Reshaping an antibody against a RelE/ParE family toxin

Our starting design is an antibody Fv, a heavy-chain and a light-chain variable domain, with no reliably placed position on its target, a bacterial type II toxin of the RelE/ParE family. All structures and binding outcomes here are computed, not measured.

The toxin: MKLVIVPPALAELQDAADHYALQGGIKLGADFVAEFERVANLLLTIPQLGSPAHGARRYFMSKFPYCVIYQVIPDEVRILAVAHQRRRPGYWRGRNTKI

The starting antibody: VH: QVQLPESGPRLVKPSETLSLTCSVSGERISPVLQSWTWIRQHPGKGLEWIGNIRRYEDTNYSPSLKTRLTISIDTSKNQFYLRLNSATAADTAVYYCARSDVLFLNIGGTNYNMDVWGQGTTVTVSS VL: DIVMTQSPLSLPVTPGEPASISCRSSQSLLNSNGNTYLDWYLQKPGQSPQLLIYLVSNRFSGVPDRFSGSGSGTYFTLKISRVEAEDVGVYYCMQSLQSPYTFGQGTKVEIK

This is the structural model for those sequences.
């Protein structure tokens, strides 16, 4: 099982981490990344852990107001979005891969 | 695709600072998902890991170089840097920068295998 | 520091024949996460190193299937099932379990 992050989701992850680094210092940005990595590892271990969300699955980050939007395909967890909780639900539609 | 050209002075005098730049082309540097490494190779010898950086400031340095070594990143210039103070003739080598894309290759822990390498730049420390 | 020891240091080969390179670590490379942090690199003449095998046995993208890695704990092997002329160069094993990350001395593979 491998992890793939689609380019729009990668940009969201980077922008969120940079936001926290600017607002609360480099340590806070690094903490956001560490929390994302913890969630990503958890989803690779238990791909069904997140709840259904608009044709994908969603798992909330415990320490930040963000969720990870992902899909499970053969041998892969695909990250479609790293979304702030205040974003419109389902805005990531169209990022999923049909296999 | 992704290329990592190294640049900097090819001749450095003893006691001066060896400074190298790794310029990244073909992708945006992300301190979030990538680990960036410096490696050197002395004339006619094998590879030596120097150090790396990830998560903006998370550095690991070779203990033999740690007191002289600084690795840093500038995402606005899409560049990484190596600074090695108080150079000696023993620092003469080919210097490589390399990338690890940690989250795409393995999530079961930190993985620093280097999937993209620069072409290398020769630095000579000599009077 | 984890010391990596390769054998042999020089390996003359005949094209079409198998080749084997061993690598020993001074301590286990097994992490508590279940991964073993042993990688293999090839430096062809006049080129930068390139990744061949990661985490003991996984071929990197574009690496021919004649290359295989195996081993566990402290003893690892890279095998080339049928050597081709393009396989010449210096092969390095590397551990990435703990800092400082360390390479073996290299094994020079060359045509007889």
């Amino acid at each position: 099982m491998k992890l793939v992050i689609v380019p729009p989701a990668l940009a969201e992850l980077q922008d969120a981490a940079d936001h926290y680094a600017l607002q609360g210092g480099i340590k806070l940005g690094a903490d956001f990344v560490a929390e994302f990595e913890r969630v990503a590892n958890l989803l690779l271990t238990i791909p069904q852990l997140g709840s259904p969300a608009h044709g994908a699955r969603r798992y909330f980050m415990s320490k930040f107001p963000y969720c990870v939007i992902y899909q499970v395909i053969p041998d892969e967890v695909r990250i479609l979005a790293v979304a702030h909780q205040r974003r419109r639900p389902g805005y990531w539609r169209g990022r999923n891969t049909k296999i | 695709q992704v290329q990592l050209p190294e640049s900097g002075p090819r001749l450095v005098k003893p006691s001066e600072t060896l400074s190298l730049t790794c310029s990244v082309s073909g992708e945006r540097i992300s301190p979030v998902l990538q680990s960036w490494t410096w490696i050197r190779q002395h004339p006619g010898k094998g590879l030596e890991w120097i150090g790396n950086i990830r998560r903006y400031e998370d550095t690991n340095y070779s203990p033999s170089l740690k007191t002289r070594l600084t690795i840093s990143i500038d995402t606005s210039k899409n560049q990484f840097y190596l600074r090695l103070n108080s150079a000696t003739a023993a620092d003469t080598a080919v210097y490589y920068c390399a990338r690890s894309d940690v989250l795409f290759l393995n999530i079961g822990g930190t993985n620093y295998n280097m999937d993209v390498w620069g072409q290398g730049t020769t630095v000579t420390v000599s009077s | 520091d984890i010391v990596m020891t390769q054998s042999p240091l020089s390996l003359p080969v005949t094209p079409g024949e198998p080749a084997s390179i061993s690598c020993r670590s001074s301590q286990s490379l097994l992490n508590s996460n279940g991964n073993t942090y042993l990688d293999w690199y090839l430096q062809k003449p006049g080129q930068s190193p390139q990744l061949l095998i990661y985490l003991v046995s996984n071929r990197f993208s574009g690496v021919p299937d004649r290359f295989s890695g195996s081993g566990s704990g402290t003893y690892f092997t890279l095998k080339i099932s049928r050597v081709e002329a393009e396989d010449v160069g210096v092969y390095y094993c590397m551990q990435s379990l703990q800092s400082p990350y360390t390479f073996g001395q290299g094994t020079k593979v060359e045509i007889k």

Residues are numbered sequentially along each chain. Each step changes the reference, the best design so far.

Suppose someone claims that heavy-chain I107G, in CDR-H3, makes a better binder. With the pose uncertain, Ile107 has no contacts we can trust. Do you agree? You should: predicted binding is far better, and this becomes the reference. Gly107 only grazes the toxin's Thr45, so the gain probably comes from shedding bulk or freeing the loop to bend.

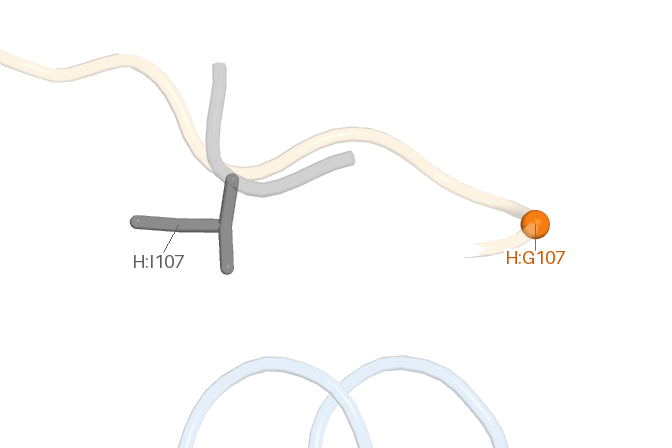
Heavy-chain I107G, with the old binder laid onto the new pose; close-ups show old side chains in gray, new ones in orange and toxin residues, when near enough, in blue. Dashes in these pictures mark polar contacts in a single prediction; the text follows the consensus of the predictions, so the two can differ.

Heavy-chain Asn106 hydrogen-bonds to the backbone of the toxin's Met1. How is binding affected by N106E? It isn't, really, in the prediction, and the reference stays. Glu106 keeps that bond and adds packing against Met1 and the toxin's Leu44, apparently too little to matter here.

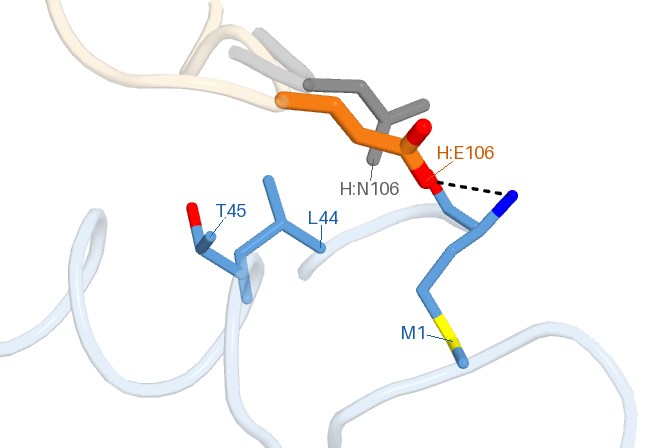
Heavy-chain N106E beside the toxin's Met1, Leu44 and Thr45.

Heavy-chain Ser30, in CDR-H1, brushes the toxin's Leu10 and Gln14, while light-chain Ser99 has no lasting contact. What consequence does heavy-chain S30I/light-chain S99T have? Predicted binding becomes stronger, and both changes enter the reference. Ile30 rests against Leu10, and Thr99 stays off the target. That hydrophobic pairing is the likelier cause, though neither change is tested alone.

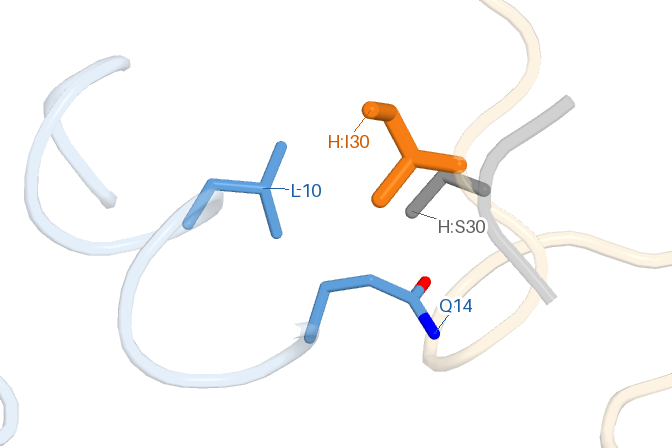
Heavy-chain S30I with the toxin's Leu10 and Gln14.

Heavy-chain Thr110 just reaches the toxin's Asn41. Can you say how T110N changes binding? It erodes predicted binding severely. Asn110 hydrogen-bonds to the toxin's Glu37, but heavy-chain Asn106 loses its bond to Met1. The new bond may come at the price of a displaced CDR-H3.

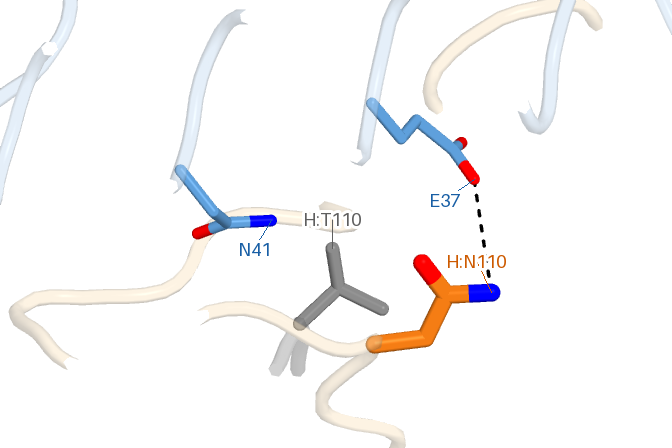
Heavy-chain T110N near the toxin's Glu37 and Asn41.

Heavy-chain Leu103 has no regular contact, and Thr110 still grazes Asn41. Does L103I/T110N make a weaker binder? Yes, weaker, as modelled. Asn110 again bonds to Glu37 and the Met1 bond goes, while the backbone of heavy-chain Gly107 gains a bond to the toxin's Thr45. The loss is milder than with T110N alone, so Ile103, itself off the target, may help the loop adjust.

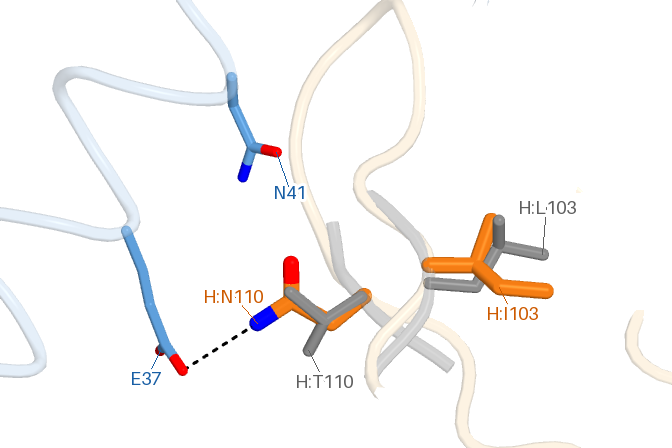
Heavy-chain T110N, from L103I/T110N, near the toxin's Glu37 and Asn41.

Heavy-chain Arg54, in CDR-H2, makes no consistent contact, and Thr110 lies lightly against Asn41. The claim is that R54K/T110N beats the reference. Agree or disagree? Disagree; predicted binding is far worse. No dependable pose remains, so we cannot read contacts, but T110N is the natural suspect, given its effect alone.

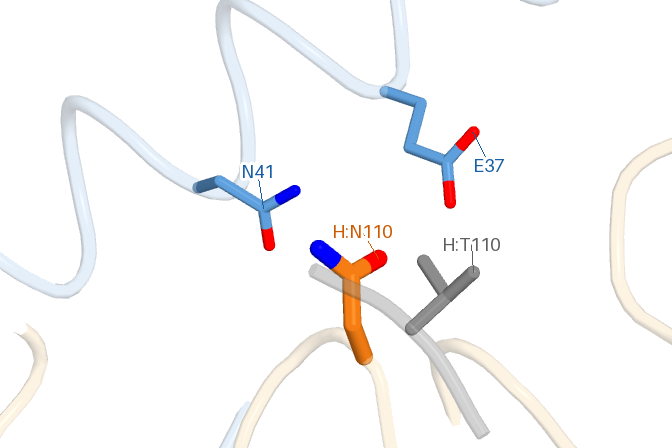
Heavy-chain T110N, from R54K/T110N, with the toxin's Glu37 and Asn41.

Heavy-chain Tyr56 lies against the toxin's Ala17, Asp18, Ala21, Ile26, Gly29 and Ala30, hydrogen-bonding to Asp18 and to the backbones of Ala17 and Asp18. Heavy-chain Phe104 sits against the toxin's Leu3, Glu37 and Ala40. How is binding affected by Y56R/F104M? Very negatively, the prediction says, and the pose becomes uncertain. Flexible side chains probably cannot replace two broad rings against these largely nonpolar patches, though we cannot divide the blame.

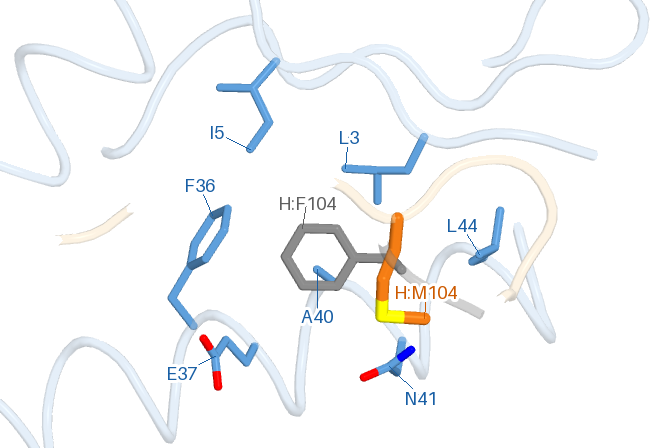
Heavy-chain F104M, from Y56R/F104M, laid onto the earlier pose near the toxin's Leu3, Glu37 and Ala40.

What consequence does heavy-chain F104Q have on its own, replacing the ring that covers Leu3, Glu37 and Ala40? Computed binding becomes much weaker. Gln104 hardly reaches Leu3, and the Met1 bond disappears. Heavy-chain Leu103 now meets the toxin's Phe36, and heavy-chain Leu105 forms a backbone-to-backbone bond with Leu3, but these seem poor substitutes for an aromatic anchor.

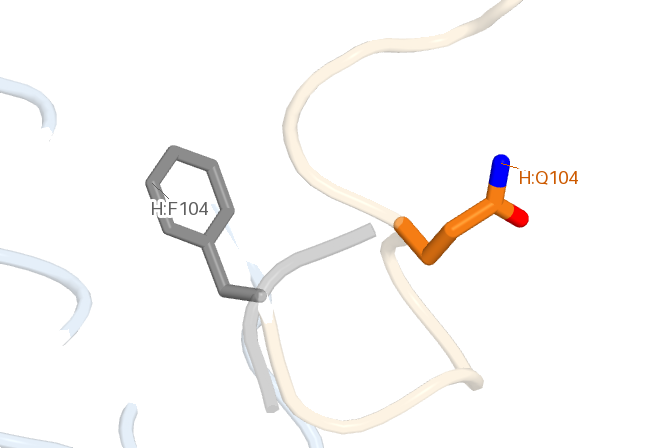
Heavy-chain F104Q, with the old binder laid onto the new pose.

Heavy-chain Asp101 keeps no contact with the toxin, and Gly108 skims its Asn41. Briefly, what does D101Q/G108L do to binding? It sharply erodes predicted binding, leaving no trustworthy pose. Leucine may crowd the helix around Asn41, or Asp101 may help shape the loop; this pair cannot tell us which.

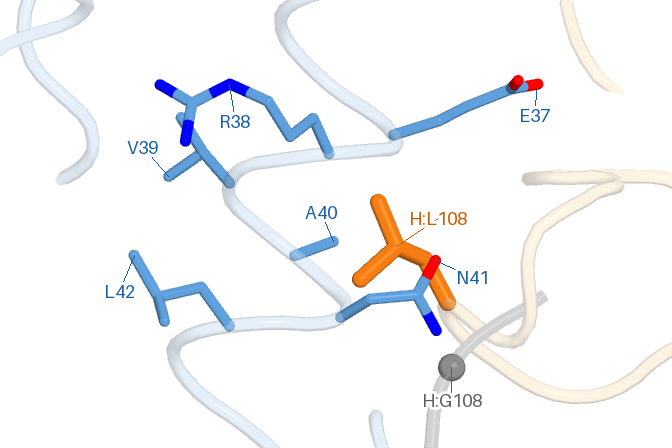
Heavy-chain G108L, from D101Q/G108L, laid onto the earlier pose beside the toxin's Glu37 through Leu42.

Heavy-chain Ile30 leans on the toxin's Leu10. Does I30R make a weaker binder? Yes, far weaker by prediction. Arg30 lies against the toxin's Gln14 instead, and the pose shifts. Heavy-chain Val32, Tyr56 and Phe104 lose their packing on the toxin's Leu13, Ala30 and Ala40, respectively, although Phe104 picks up its Ile5. A long, charged side chain seems ill suited beside Leu10.

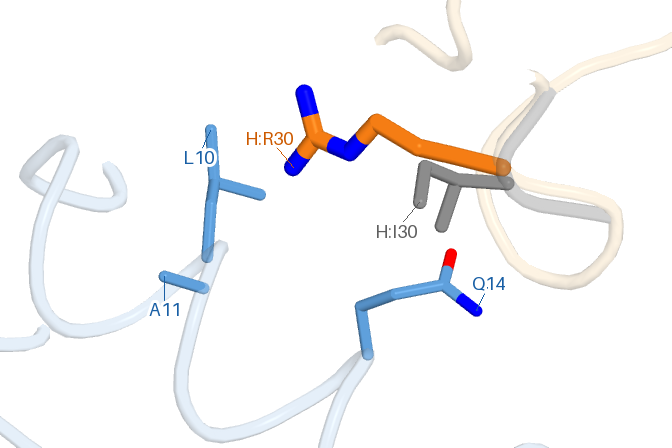
Heavy-chain I30R, with the old binder laid onto the new pose, near the toxin's Leu10, Ala11 and Gln14.

Return to heavy-chain Thr110, at the edge of Asn41. Would you agree that T110L makes a better binder than the reference? You should disagree; it is predicted to bind far worse. Leu110 presses against Glu37, and heavy-chain Glu57 gains contact with the toxin's Ile26. Since polar asparagine and nonpolar leucine both lose, threonine's compact, branched shape may be what counts.

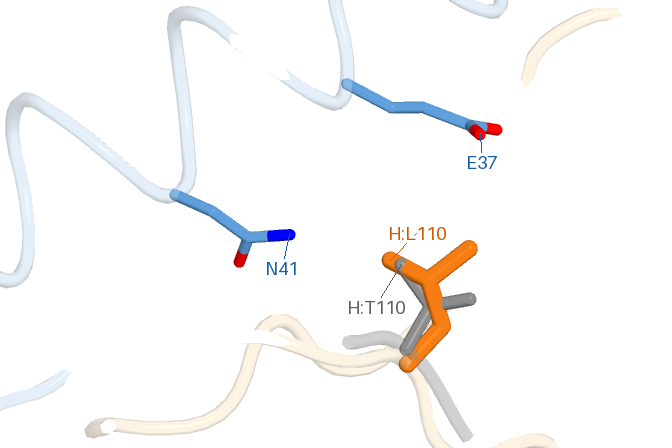
Heavy-chain T110L beside the toxin's Glu37 and Asn41.

Heavy-chain Gly107 has no persistent contact in the current reference. How is binding affected by the reversal G107I? Negatively, and by a wide predicted margin. Ile107 merely brushes the toxin's Asn41. As in the first step, glycine's value seems to lie in the loop shape it permits.

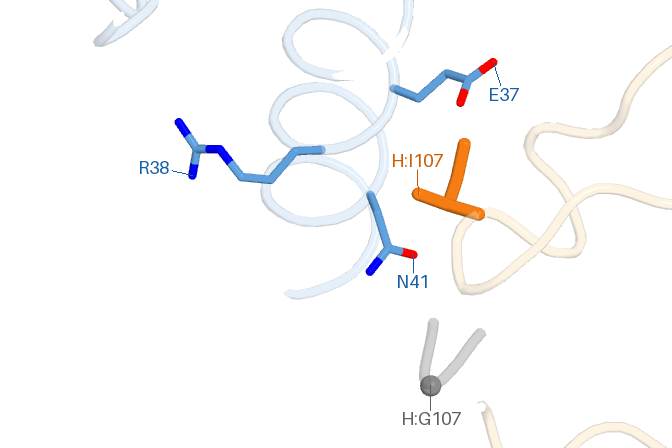
Heavy-chain G107I, with the old binder laid onto the new pose, near the toxin's Glu37, Arg38 and Asn41.

Heavy-chain Arg54 holds nothing on the toxin, and Asn106 bonds to the backbone of Met1. What consequence does R54K/N106E have? Modelled binding becomes stronger, and the reference takes both changes. Lys54 stays off the target, Glu106 keeps the bond and packs against Met1 and Leu44, and Gly107 gains a backbone bond to Thr45. CDR-H3 may be better seated, but N106E alone was neutral in an earlier reference, so neither change can claim the credit.

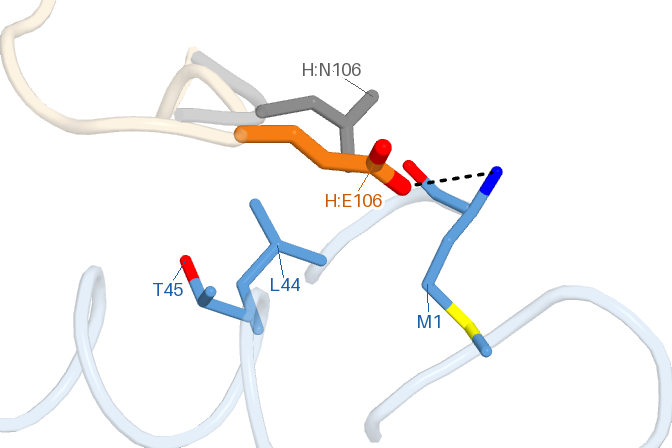
Heavy-chain N106E, from R54K/N106E, with the toxin's Met1, Leu44 and Thr45.

In this reference, heavy-chain Thr110 has no stable contact. How does T110N change binding now? It greatly erodes predicted binding. Asn110 bonds to Glu37, while two hydrogen bonds vanish: heavy-chain Glu106 to Met1, and the backbone of heavy-chain Val32 to the toxin's Gln14. Even without touching the target, threonine appears to support the fit.

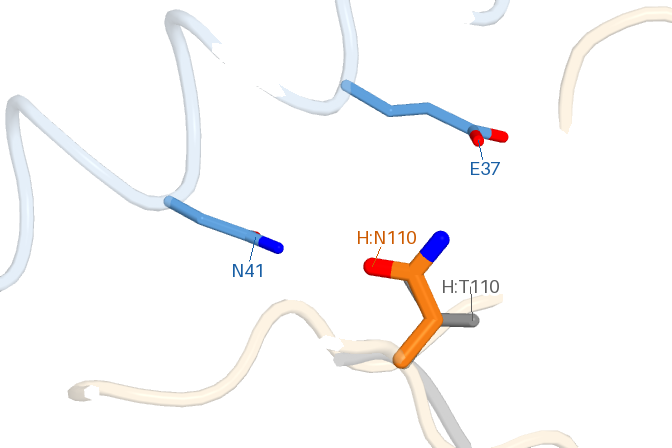
Heavy-chain T110N alongside the toxin's Glu37 and Asn41.

Neither heavy-chain Thr110 nor light-chain Tyr101 steadily touches the toxin. Does heavy-chain T110N/light-chain Y101R make a weaker binder? Yes, much weaker in the model. Arg101 makes no lasting contact, and Asn110 bonds to Asn41 this time. The backbone of heavy-chain Leu105 loses its own bond to Asn41, and Glu106 loses its bond to Met1. Asn110 may be competing with the loop backbone; the share due to Y101R is unclear.

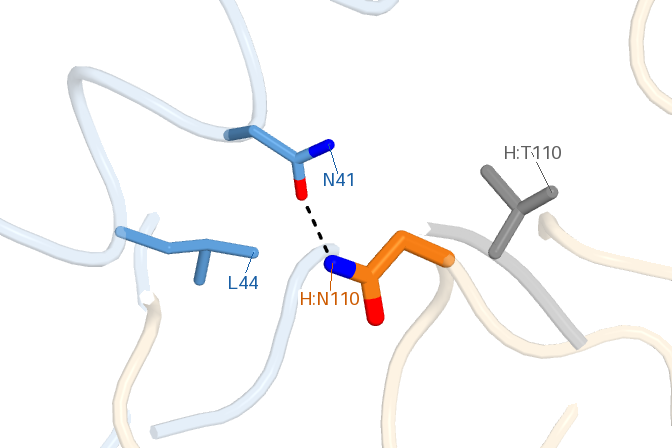
Heavy-chain T110N, paired with light-chain Y101R, near the toxin's Asn41 and Leu44.

Heavy-chain Asp58, in CDR-H2, has no sustained contact with the toxin. The claim is that D58I improves on the reference. Agree or disagree? Disagree; it is expected to bind worse. Ile58 also stays off the target, so the contacts do not explain the loss.

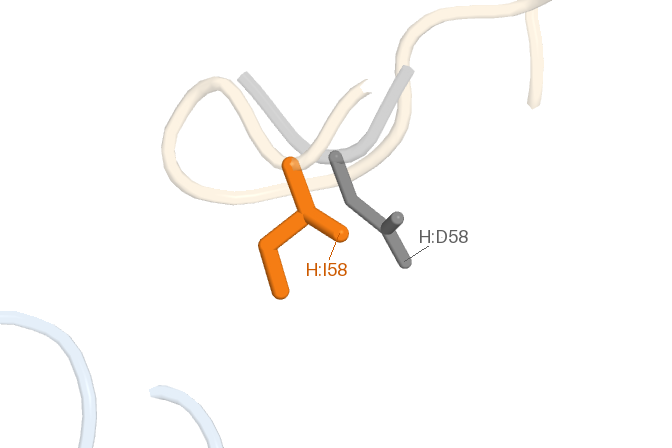
Heavy-chain D58I, with no toxin residue near enough to draw.

The best design overall carries heavy-chain S30I/R54K/N106E/I107G and light-chain S99T. It is predicted to bind far better than the start, with moderate confidence in its interface.

Its sequence: VH: QVQLPESGPRLVKPSETLSLTCSVSGERIIPVLQSWTWIRQHPGKGLEWIGNIKRYEDTNYSPSLKTRLTISIDTSKNQFYLRLNSATAADTAVYYCARSDVLFLEGGGTNYNMDVWGQGTTVTVSS VL: DIVMTQSPLSLPVTPGEPASISCRSSQSLLNSNGNTYLDWYLQKPGQSPQLLIYLVSNRFSGVPDRFSGSGSGTYFTLKISRVEAEDVGVYYCMQSLQTPYTFGQGTKVEIK

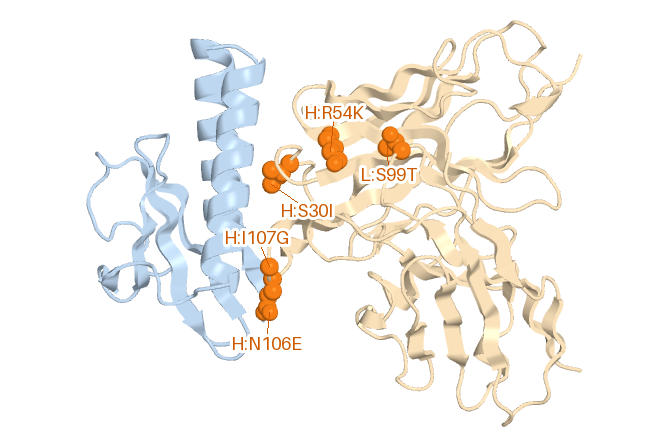
The final complex, toxin in pale blue and antibody in pale orange, with side chains that differ from the start as orange spheres.

What, then, does this target want? The predictions favor an interface carried by the heavy chain. In CDR-H1, nonpolar Ile30, Val32 and Leu33 cover the toxin's Leu10 and Leu13. In CDR-H2, Tyr56 spreads its ring over the patch from Ala17 to Ala30 and bonds to the toxin's Asp18, while Arg55 forms a salt bridge with its Glu37. Positions 32, 33 and 55 are never varied, so their roles rest on structure alone.

In CDR-H3, the predictions favor aromatic Phe104 against the toxin's Leu3 and Ala40, and glutamate or asparagine at 106 to hold the backbone of its Met1. They also favor a glycine-rich stretch that brings the loop's backbone close, with Leu105 and Gly109 bonding to the toxin's Asn41 and Gly107 to its Thr45, followed by threonine at 110.

They argue against arginine at heavy-chain 30, giving up the aromatic rings, adding bulk at 107 and perhaps 108, replacing Thr110 with asparagine or leucine, and isoleucine at 58. A new contact is a poor bargain when it unsettles those already in place.